The target was ribosomal RNA small subunit methyltransferase G from Spirochaetota, or possibly one domain of it.

Here is its sequence: MTGKYQKLLDEGLSSLSLHLDQGQRDQLDAYIAEFELFNPVYKLVAASGEDLVIRHILDSLSGAPTLASLCATFASCRIADFGSGAGLPGIPLAIALPSYSFTLVERMGRRVDFLRNALLRASLQDRVRVIDKDLKEVKDQFDVITFRAFHPLADILDLVAPLLGEGGYVCAYKALKEQVEEELVQVERTCKSTWKARFVPLEVPHLEASRMLCLMQKI

And here is the starting minibinder, 68 residues long: SRAARERRASAAFFRDAHLLLGSLRRRIASGKESEPEVALGRFIIGQLLRMMPAERRKVARREAREGR

In silico complex, binder last:
């Protein structure tokens, strides 16, 4: 199935200035193939075909340059993806950033099964691991924590705060700046932890929608 | 070392494969499996069989030390 989305991926990776070697491309192709195979079975996302690649794979990869810049500031960056679901953004990011180890946190049984399958198929299990637990049960600490389409920030940041190491970042995939600003007002009103935030716009190839990363650090 | 990295990779694969196979076995027992899940189980079993010689050598060495 190598090459089913070759043109789309070639164009998307070039637009993102991401240079994946053949091994990384093989991993990405294996992940996409397995994702397409199990999506109807496990109902992972509501997209298919090229739409799945654009809205989920290229969207996830669009954050890779920013994540790389954050991780480079740590001697041994501990990266987690919370509520990873089908491995988004965690697995595409792990493929694009082969120097780093990733932890995927997910509790739903079928999604955990898919994650383990995807890791085995893409030969990522030596540097990507799955924690099958609720966030309240996680004891590990991380330097960079990503999530996408997870929970409103006000509902989770007090759970995330103790898991974030000194100087660490939350790196949340978001869409509309106004909606994120409203979420941050609720964080300030309701959370015990305090945070500073900045936004990094994302250009997702072939996607005509607003996307951004919300980068947050504890104060 | 290279050998230590390879052992960690094999252990991680073995762990994830066994957890996944256990989950698939439960779905098969309940009659709720799908064709892709059957194919996945076959793939996992094949991969585990390729690893079994190393694990059996470990067990055999332990039994030899114990006079068995």
């Amino acid at each position: 199935m190598t090459g089913k989305y070759q043109k789309l991926l070639d164009e998307g990776l070039s637009s993102l200035s991401l240079h994946l070697d053949q091994g990384q491309r093989d991993q990405l192709d294996a992940y996409i193939a397995e994702f397409e195979l199990f999506n109807p079975v496990y109902k992972l996302v509501a997209a298919s075909g090229e739409d799945l690649v654009i809205r989920h794979i290229l969207d996830s990869l669009s954050g890779a340059p920013t994540l790389a810049s954050l991780c480079a500031t740590f001697a041994s960056c501990r990266i987690a993806d919370f509520g990873s679901g089908a491995g988004l953004p965690g697995i595409p990011l792990a493929i694009a950033l082969p120097s780093y180890s990733f932890t995927l946190v997910e509790r739903m049984g079928r999604r955990v099964d898919f994650l383990r399958n995807a890791l085995l198929r893409a030969s990522l299990q030596d540097r990507v691991r799955v924690i099958d637990k609720d966030l309240k049960e996680v004891k590990d600490q991380f330097d960079v924590i990503t999530f996408r389409a997870f929970h409103p920030l006000a509902d989770i940041l007090d759970l995330v705060a103790p898991l974030l190491g000194e100087g660490g970042y939350v790196c949340a995939y978001k869409a509309l700046k106004e909606q994120v600003e409203e979420e941050l007002v609720q964080v300030e009103r309701t959370c015990k932890s305090t945070w500073k935030a900045r936004f990094v716009p994302l250009e997702v190839p072939h996607l005509e929608a607003s996307r951004m990363l919300c980068l947050m650090q504890k104060i | 070392s290279r050998a230590a990295r390879e052992r960690r990779a094999s252990a991680a694969f073995f762990r994830d494969a066994h957890l996944l196979l256990g989950s698939l076995r439960r779905r098969i027992a309940s009659g709720k499996e799908s064709e892709p899940e059957v194919a996945l189980g076959r793939f996992i079993i094949g991969q585990l069989l390729r690893m079994m010689p190393a694990e059996r050598r470990k067990v055999a060495r332990r039994e030899a030390r114990e006079g068995r």

Every structure and every effect on binding that follows was predicted by computer, and none was measured.

Our first mutant carried two mutations, L20K and E37Q. In the binder's first helix, L20 lay against the target's D113, R116 and N117, while E37, in the second helix, touched target Y42 and hydrogen-bonded to it. This mutant ranked worse than the starting design, which remained our template, the design on which new mutations were made. The model could not place the mutant reliably. A lysine near target R116 may have been unwelcome, or the lost acid may have mattered, but the pair could not tell us which.

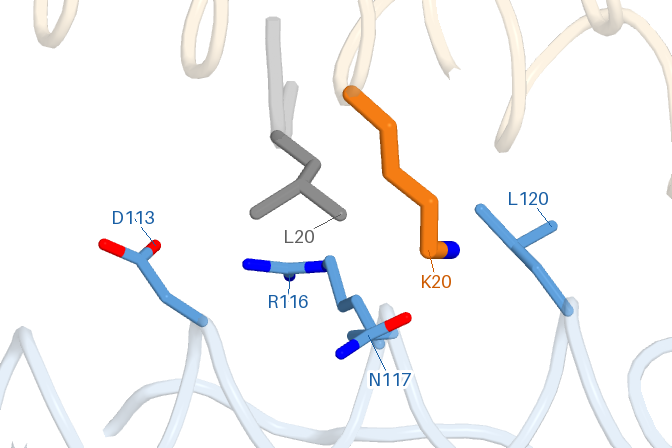
L20K overlaid on the template's pose by target D113, R116, N117 and L120, with the old side chain gray, the new one orange and target residues blue. Here and below, any dashes link polar atoms that lie close in one sampled model; the description keeps to bonds found in a majority of the models.

Next came P36M, in the second helix, where the proline sat against a hydrophobic patch formed by target L37, F38 and V41. Predicted affinity fell sharply. No dependable binding arrangement emerged, so we can only infer that a long, flexible methionine was a poor substitute for the compact ring.

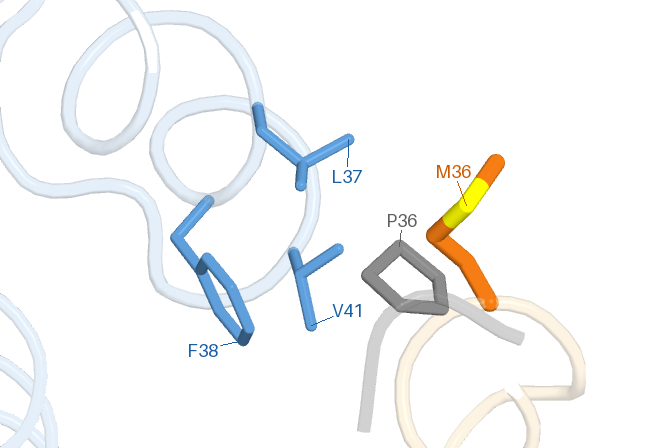
P36M overlaid on the template's pose, beside target L37, F38 and V41.

With E37S, the glutamate that hydrogen-bonded to target Y42 was changed on its own. By the model, this mutant was far less likely to bind, and its position on the target was uncertain. Serine, like the earlier glutamine, can form hydrogen bonds but has no charge, which suggested that the acid itself was useful here.

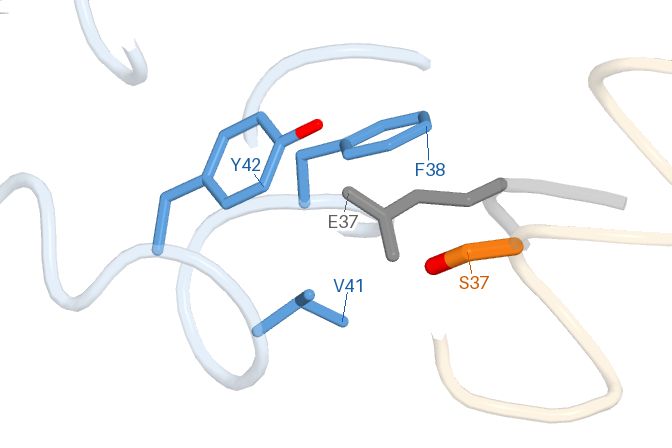
E37S superimposed on the template's pose, near target F38, V41 and Y42.

P36F put an aromatic ring in place of the proline that touched target L37, F38 and V41. It ranked far worse, with no trustworthy placement. Being hydrophobic was apparently not enough at this position, and proline's small size or its restraint on the backbone may have counted for more.

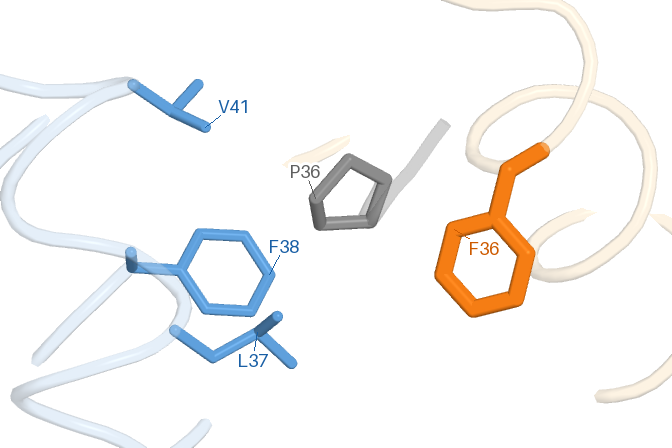
P36F on the template's pose, with target L37, F38 and V41.

Farther along the second helix, F43L replaced the phenylalanine that rested on target R121. The mutant was predicted to bind much more weakly. The model gave no reliable contacts to inspect, but perhaps a flat ring suited this position better than a branched side chain.

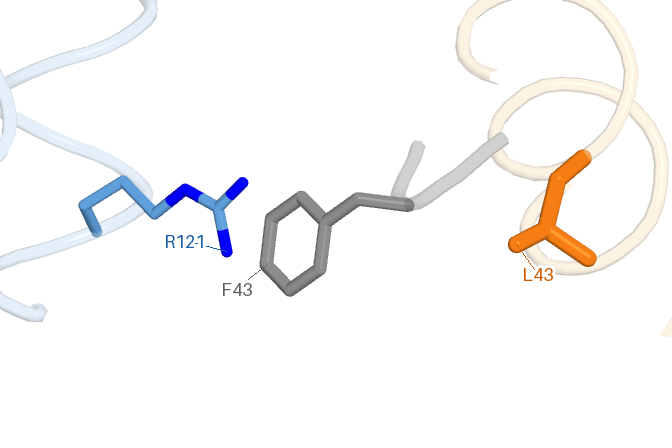
F43L overlaid on the template's pose, next to target R121.

Then D16E and P36E came together. Binder D16, in the first helix, lay against target R116 and formed a salt bridge with it, and P36 sat on the hydrophobic patch. Predicted affinity was far lower, and the complex was poorly defined. A charge on that patch would plausibly be costly, and the result resembled the other proline replacements, although this mutant could not separate its two mutations.

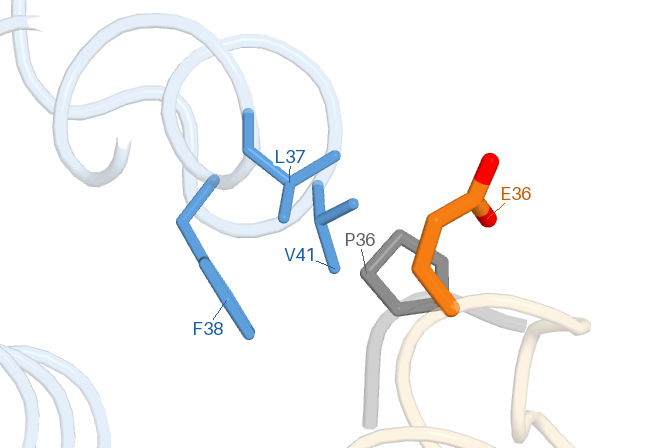
P36E superimposed on the template's pose, by target L37, F38 and V41.

The next mutant combined A11E with F43H. Binder A11, in the first helix, had no consistent contact with the target, and F43, you will recall, leaned on target R121. Predicted affinity rose sharply, and this became the template, with both mutations carried forward.

Curiously, E11 made no consistent contact either, and H43 only grazed target L37. The binder as a whole had shifted. Its E37 gained a salt bridge to target R110, and its L40 now met target L37 and V41. In exchange, binder D16 lost its packing against target R116, and binder P36 drew away from target L37 and F38. The gain probably came from this new seating, but neither mutation could be credited alone.

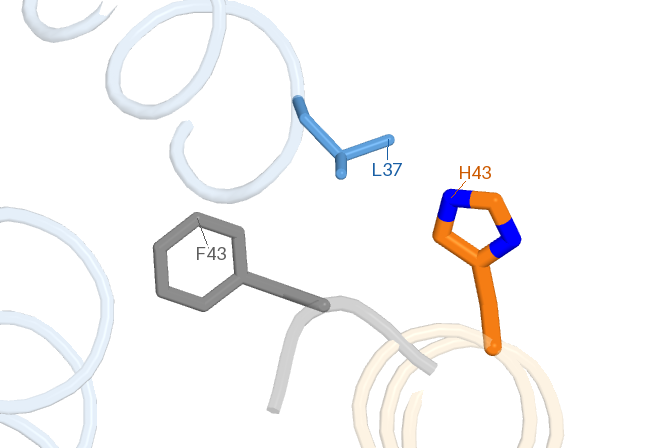
F43H near target L37, with the previous binder overlaid on the new pose.

On this template, D16E was tried by itself. The aspartate now only brushed target R116, L120 and Q125. The mutant was predicted to bind more tightly, so E16 joined E11 and H43 in the template. The glutamate formed a salt bridge with target R116 and lay against L120, while binder A9 gained a backbone hydrogen bond to target Q125. One extra methylene probably gave the same charge the reach it needed in the shifted pose. Notice that this mutation had earlier been part of a losing pair, on a different template.

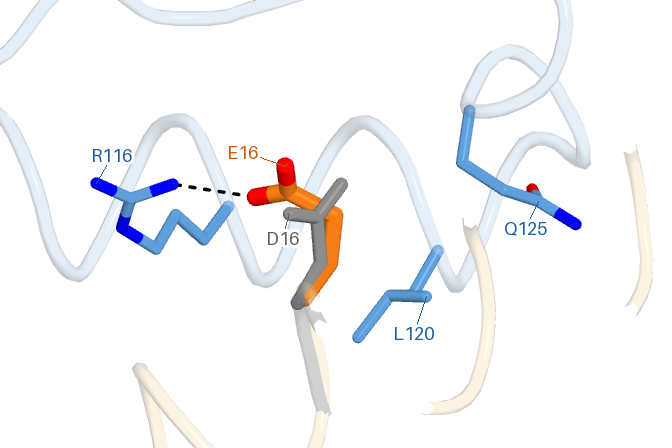
D16E with target R116, L120 and Q125.

L19Y and L48Q changed one leucine in each helix. L19 rested on target R116, and L48 made only glancing contact with target L120. The pair ranked worse than the template. Y19 still touched target R116, and both Q48 and its neighbor Q47 hydrogen-bonded to target R121. However, binder M51 lost its contact with that arginine, and the A9 hydrogen bond disappeared. The new polar contacts may not have repaid what they displaced.

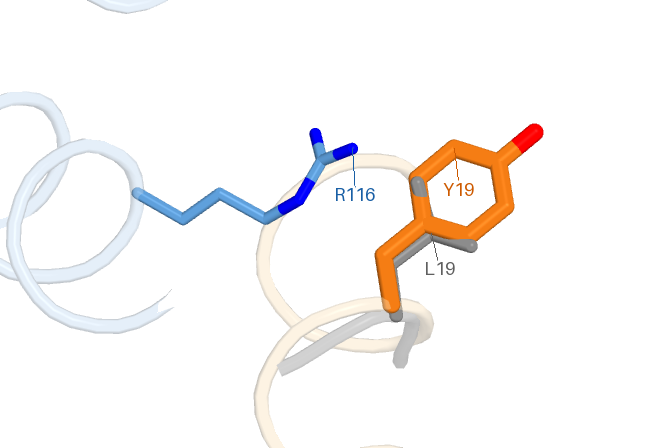
L19Y beside target R116.

A12L enlarged a first-helix alanine that touched target Q125. Predicted affinity was about the same, and the template kept its alanine. The leucine reached target D126 instead, and binder M51 picked up target L120, but A9 lost its hydrogen bond to target Q125. It looked like an even trade.

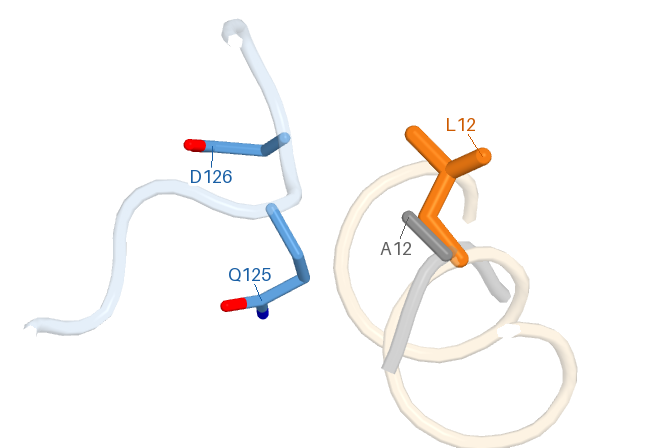
A12L with target Q125 and D126.

Then two neighbors became aromatic, through L19F and L20Y. Both leucines lay on target R116, with L20 also contacting D113 and N117. The model made this mutant far less likely to bind. F19 had no lasting contact, while Y20 touched target D113 and N117 and hydrogen-bonded to the D113 backbone. Binder H43 settled against target L37, but binder S23 and L24 lost their contacts with D113, and binder R27 no longer packed against target R110. The bulkier pair seemed to have loosened the adjoining stretch of helix.

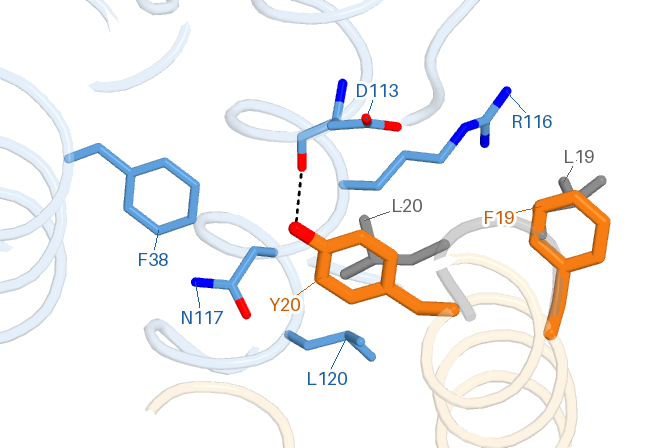
L20Y and L19F among target F38, D113, R116, N117 and L120.

What about L20Y alone, replacing just the leucine that met target D113, R116 and N117? Predicted affinity fell steeply. The tyrosine now rested only on R116. Binder E16 lost its salt bridge, and A9 and A12 lost their contacts with target Q125. Near the binder's N terminus, R2 hydrogen-bonded to the backbone of target P98, and E6 came up against target D126, a like charge. Tyrosine was probably too large to fit without disturbing the rest of the helix.

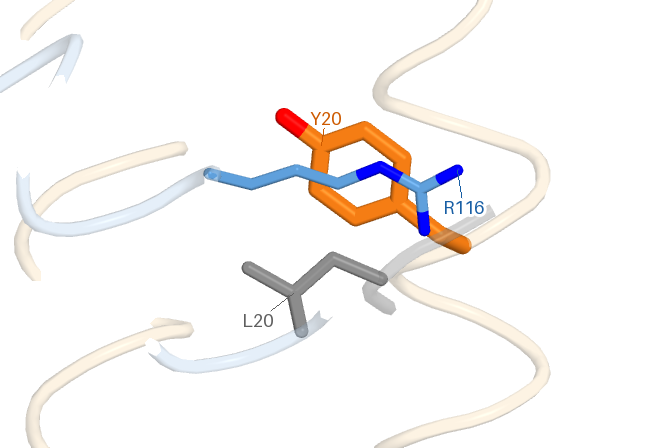
L20Y by target R116, with the template overlaid on the new pose.

Back in the second helix, Q47Y replaced a glutamine that only skimmed target E34 and R121. This mutant was predicted to bind far more weakly. The tyrosine lay against R121, and binder M51 lost its own contact there, as it had in the mutant containing L48Q. That hinted that the methionine contact was worth keeping, though the exchange hardly explained so large a drop.

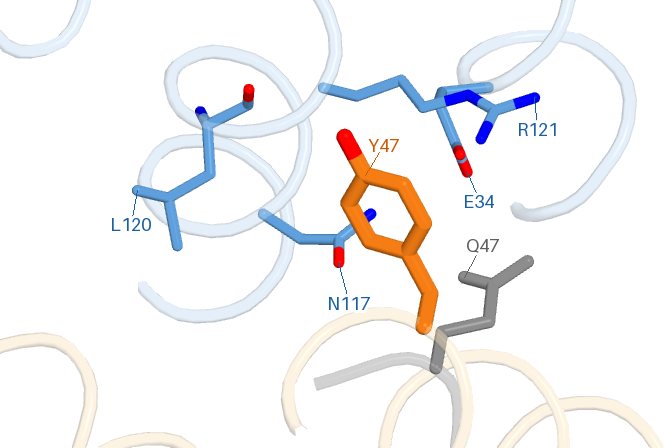
Q47Y with target E34, N117, L120 and R121.

Another mutant paired L20Y with H43K, changing the leucine on target D113, R116 and N117 and the histidine that lightly touched target L37. It ranked far worse, and the model found no convincing way to seat it. Since L20Y had been very costly alone, we learned little about the lysine.

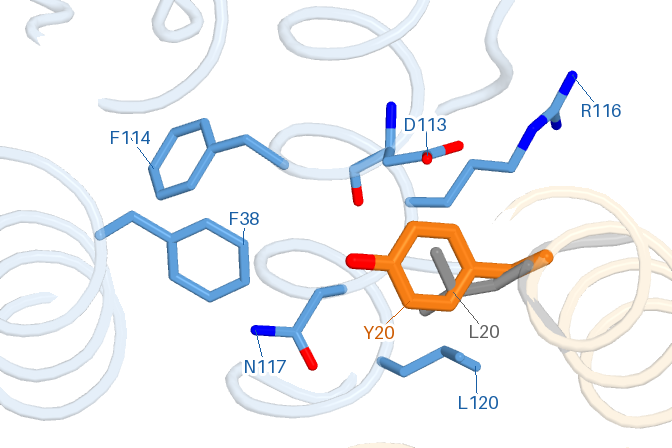
L20Y on the template's pose, surrounded by target F38, D113, F114, R116, N117 and L120.

L20R put a long, charged side chain into that same spot among target D113, R116 and N117. Predicted affinity was much lower, with no reliable pose. You might imagine arginine pairing with D113, but it would also lie near R116 and give up leucine's compact hydrophobic fit, which was perhaps what every replacement here lacked.

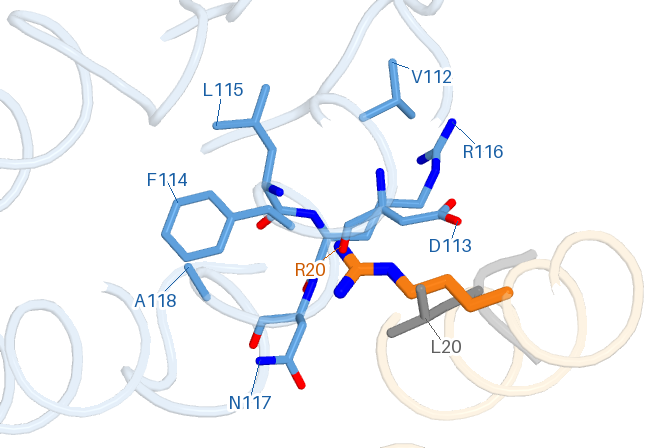
L20R overlaid on the template's pose, along target residues V112 to A118.

With E16W, tryptophan replaced the glutamate that bridged to target R116 and touched L120. By the model, binding became far less likely. The mutant could not be placed with confidence, but it had no acid left for the salt bridge, and the large ring may also have crowded the target's helix.

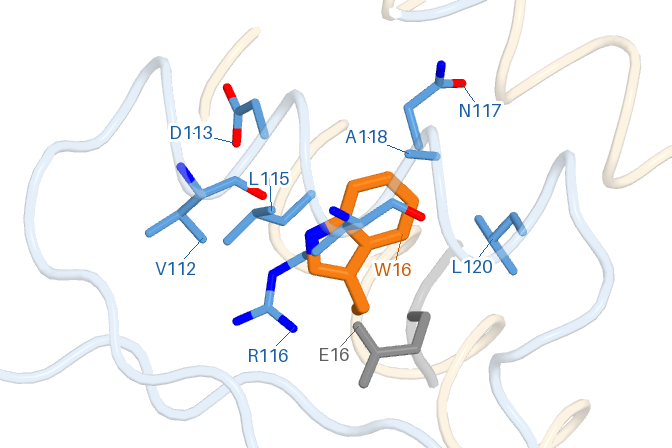
E16W on the template's pose, near target residues including D113, R116, N117 and L120.

L19D put an acid where the binder's leucine lay against target R116. The mutant ranked far worse. The aspartate still touched R116 but formed no salt bridge with it. A likely reading is that leucine covered the nonpolar part of the arginine, a job that a short, charged side chain does poorly.

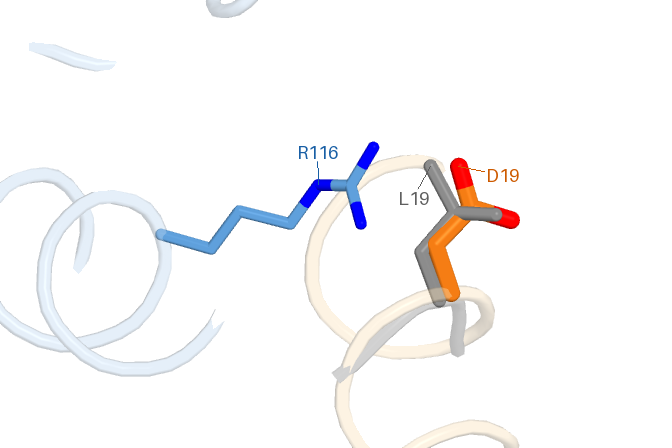
L19D next to target R116.

The best design overall was therefore the template carrying A11E, D16E and F43H. It ranked far better than the starting design, and its interface was predicted with confidence.

Here is its sequence: SRAARERRASEAFFREAHLLLGSLRRRIASGKESEPEVALGRHIIGQLLRMMPAERRKVARREAREGR

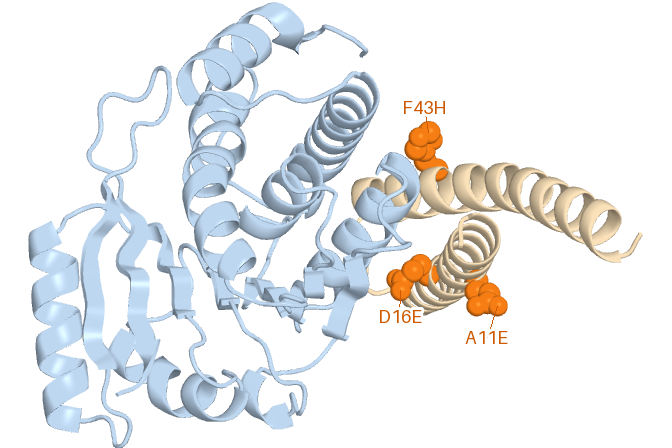
The whole final complex, with the target pale blue, the binder pale orange and the side chains changed by A11E, D16E and F43H as orange spheres.

So what did this target want from a binder? Along the first helix, the predictions favored leucine at 20 against target D113, R116 and N117, leucine at 19 on R116, and glutamate at 16, long enough to form a salt bridge with that arginine. At one end of this core, binder A9, A12 and F13 covered the target's L120, Q125 and D126, with leucine also tolerated at 12. At the other, binder S23, L24 and R27 held target D113, and the acids E33 and E37 paired with target R110. Several of these supporting positions were never varied, so their roles rested on modelled contacts alone.

Along the second helix, the predictions favored nonpolar side chains, P36, L40 and I44, over the target's L37, F38, V41 and Y42, with binder M51 resting on target R121. Proline at 36 and glutamate at 37 were preferred to everything tried on the starting design, and histidine at 43 was favored in company with glutamate at 11. The changes to avoid, by these predictions, were aromatic or charged residues at 19 and 20, tryptophan at 16, loss of the proline at 36 or the acid at 37, and mutations at 47 or 48 that displace binder M51 from target R121.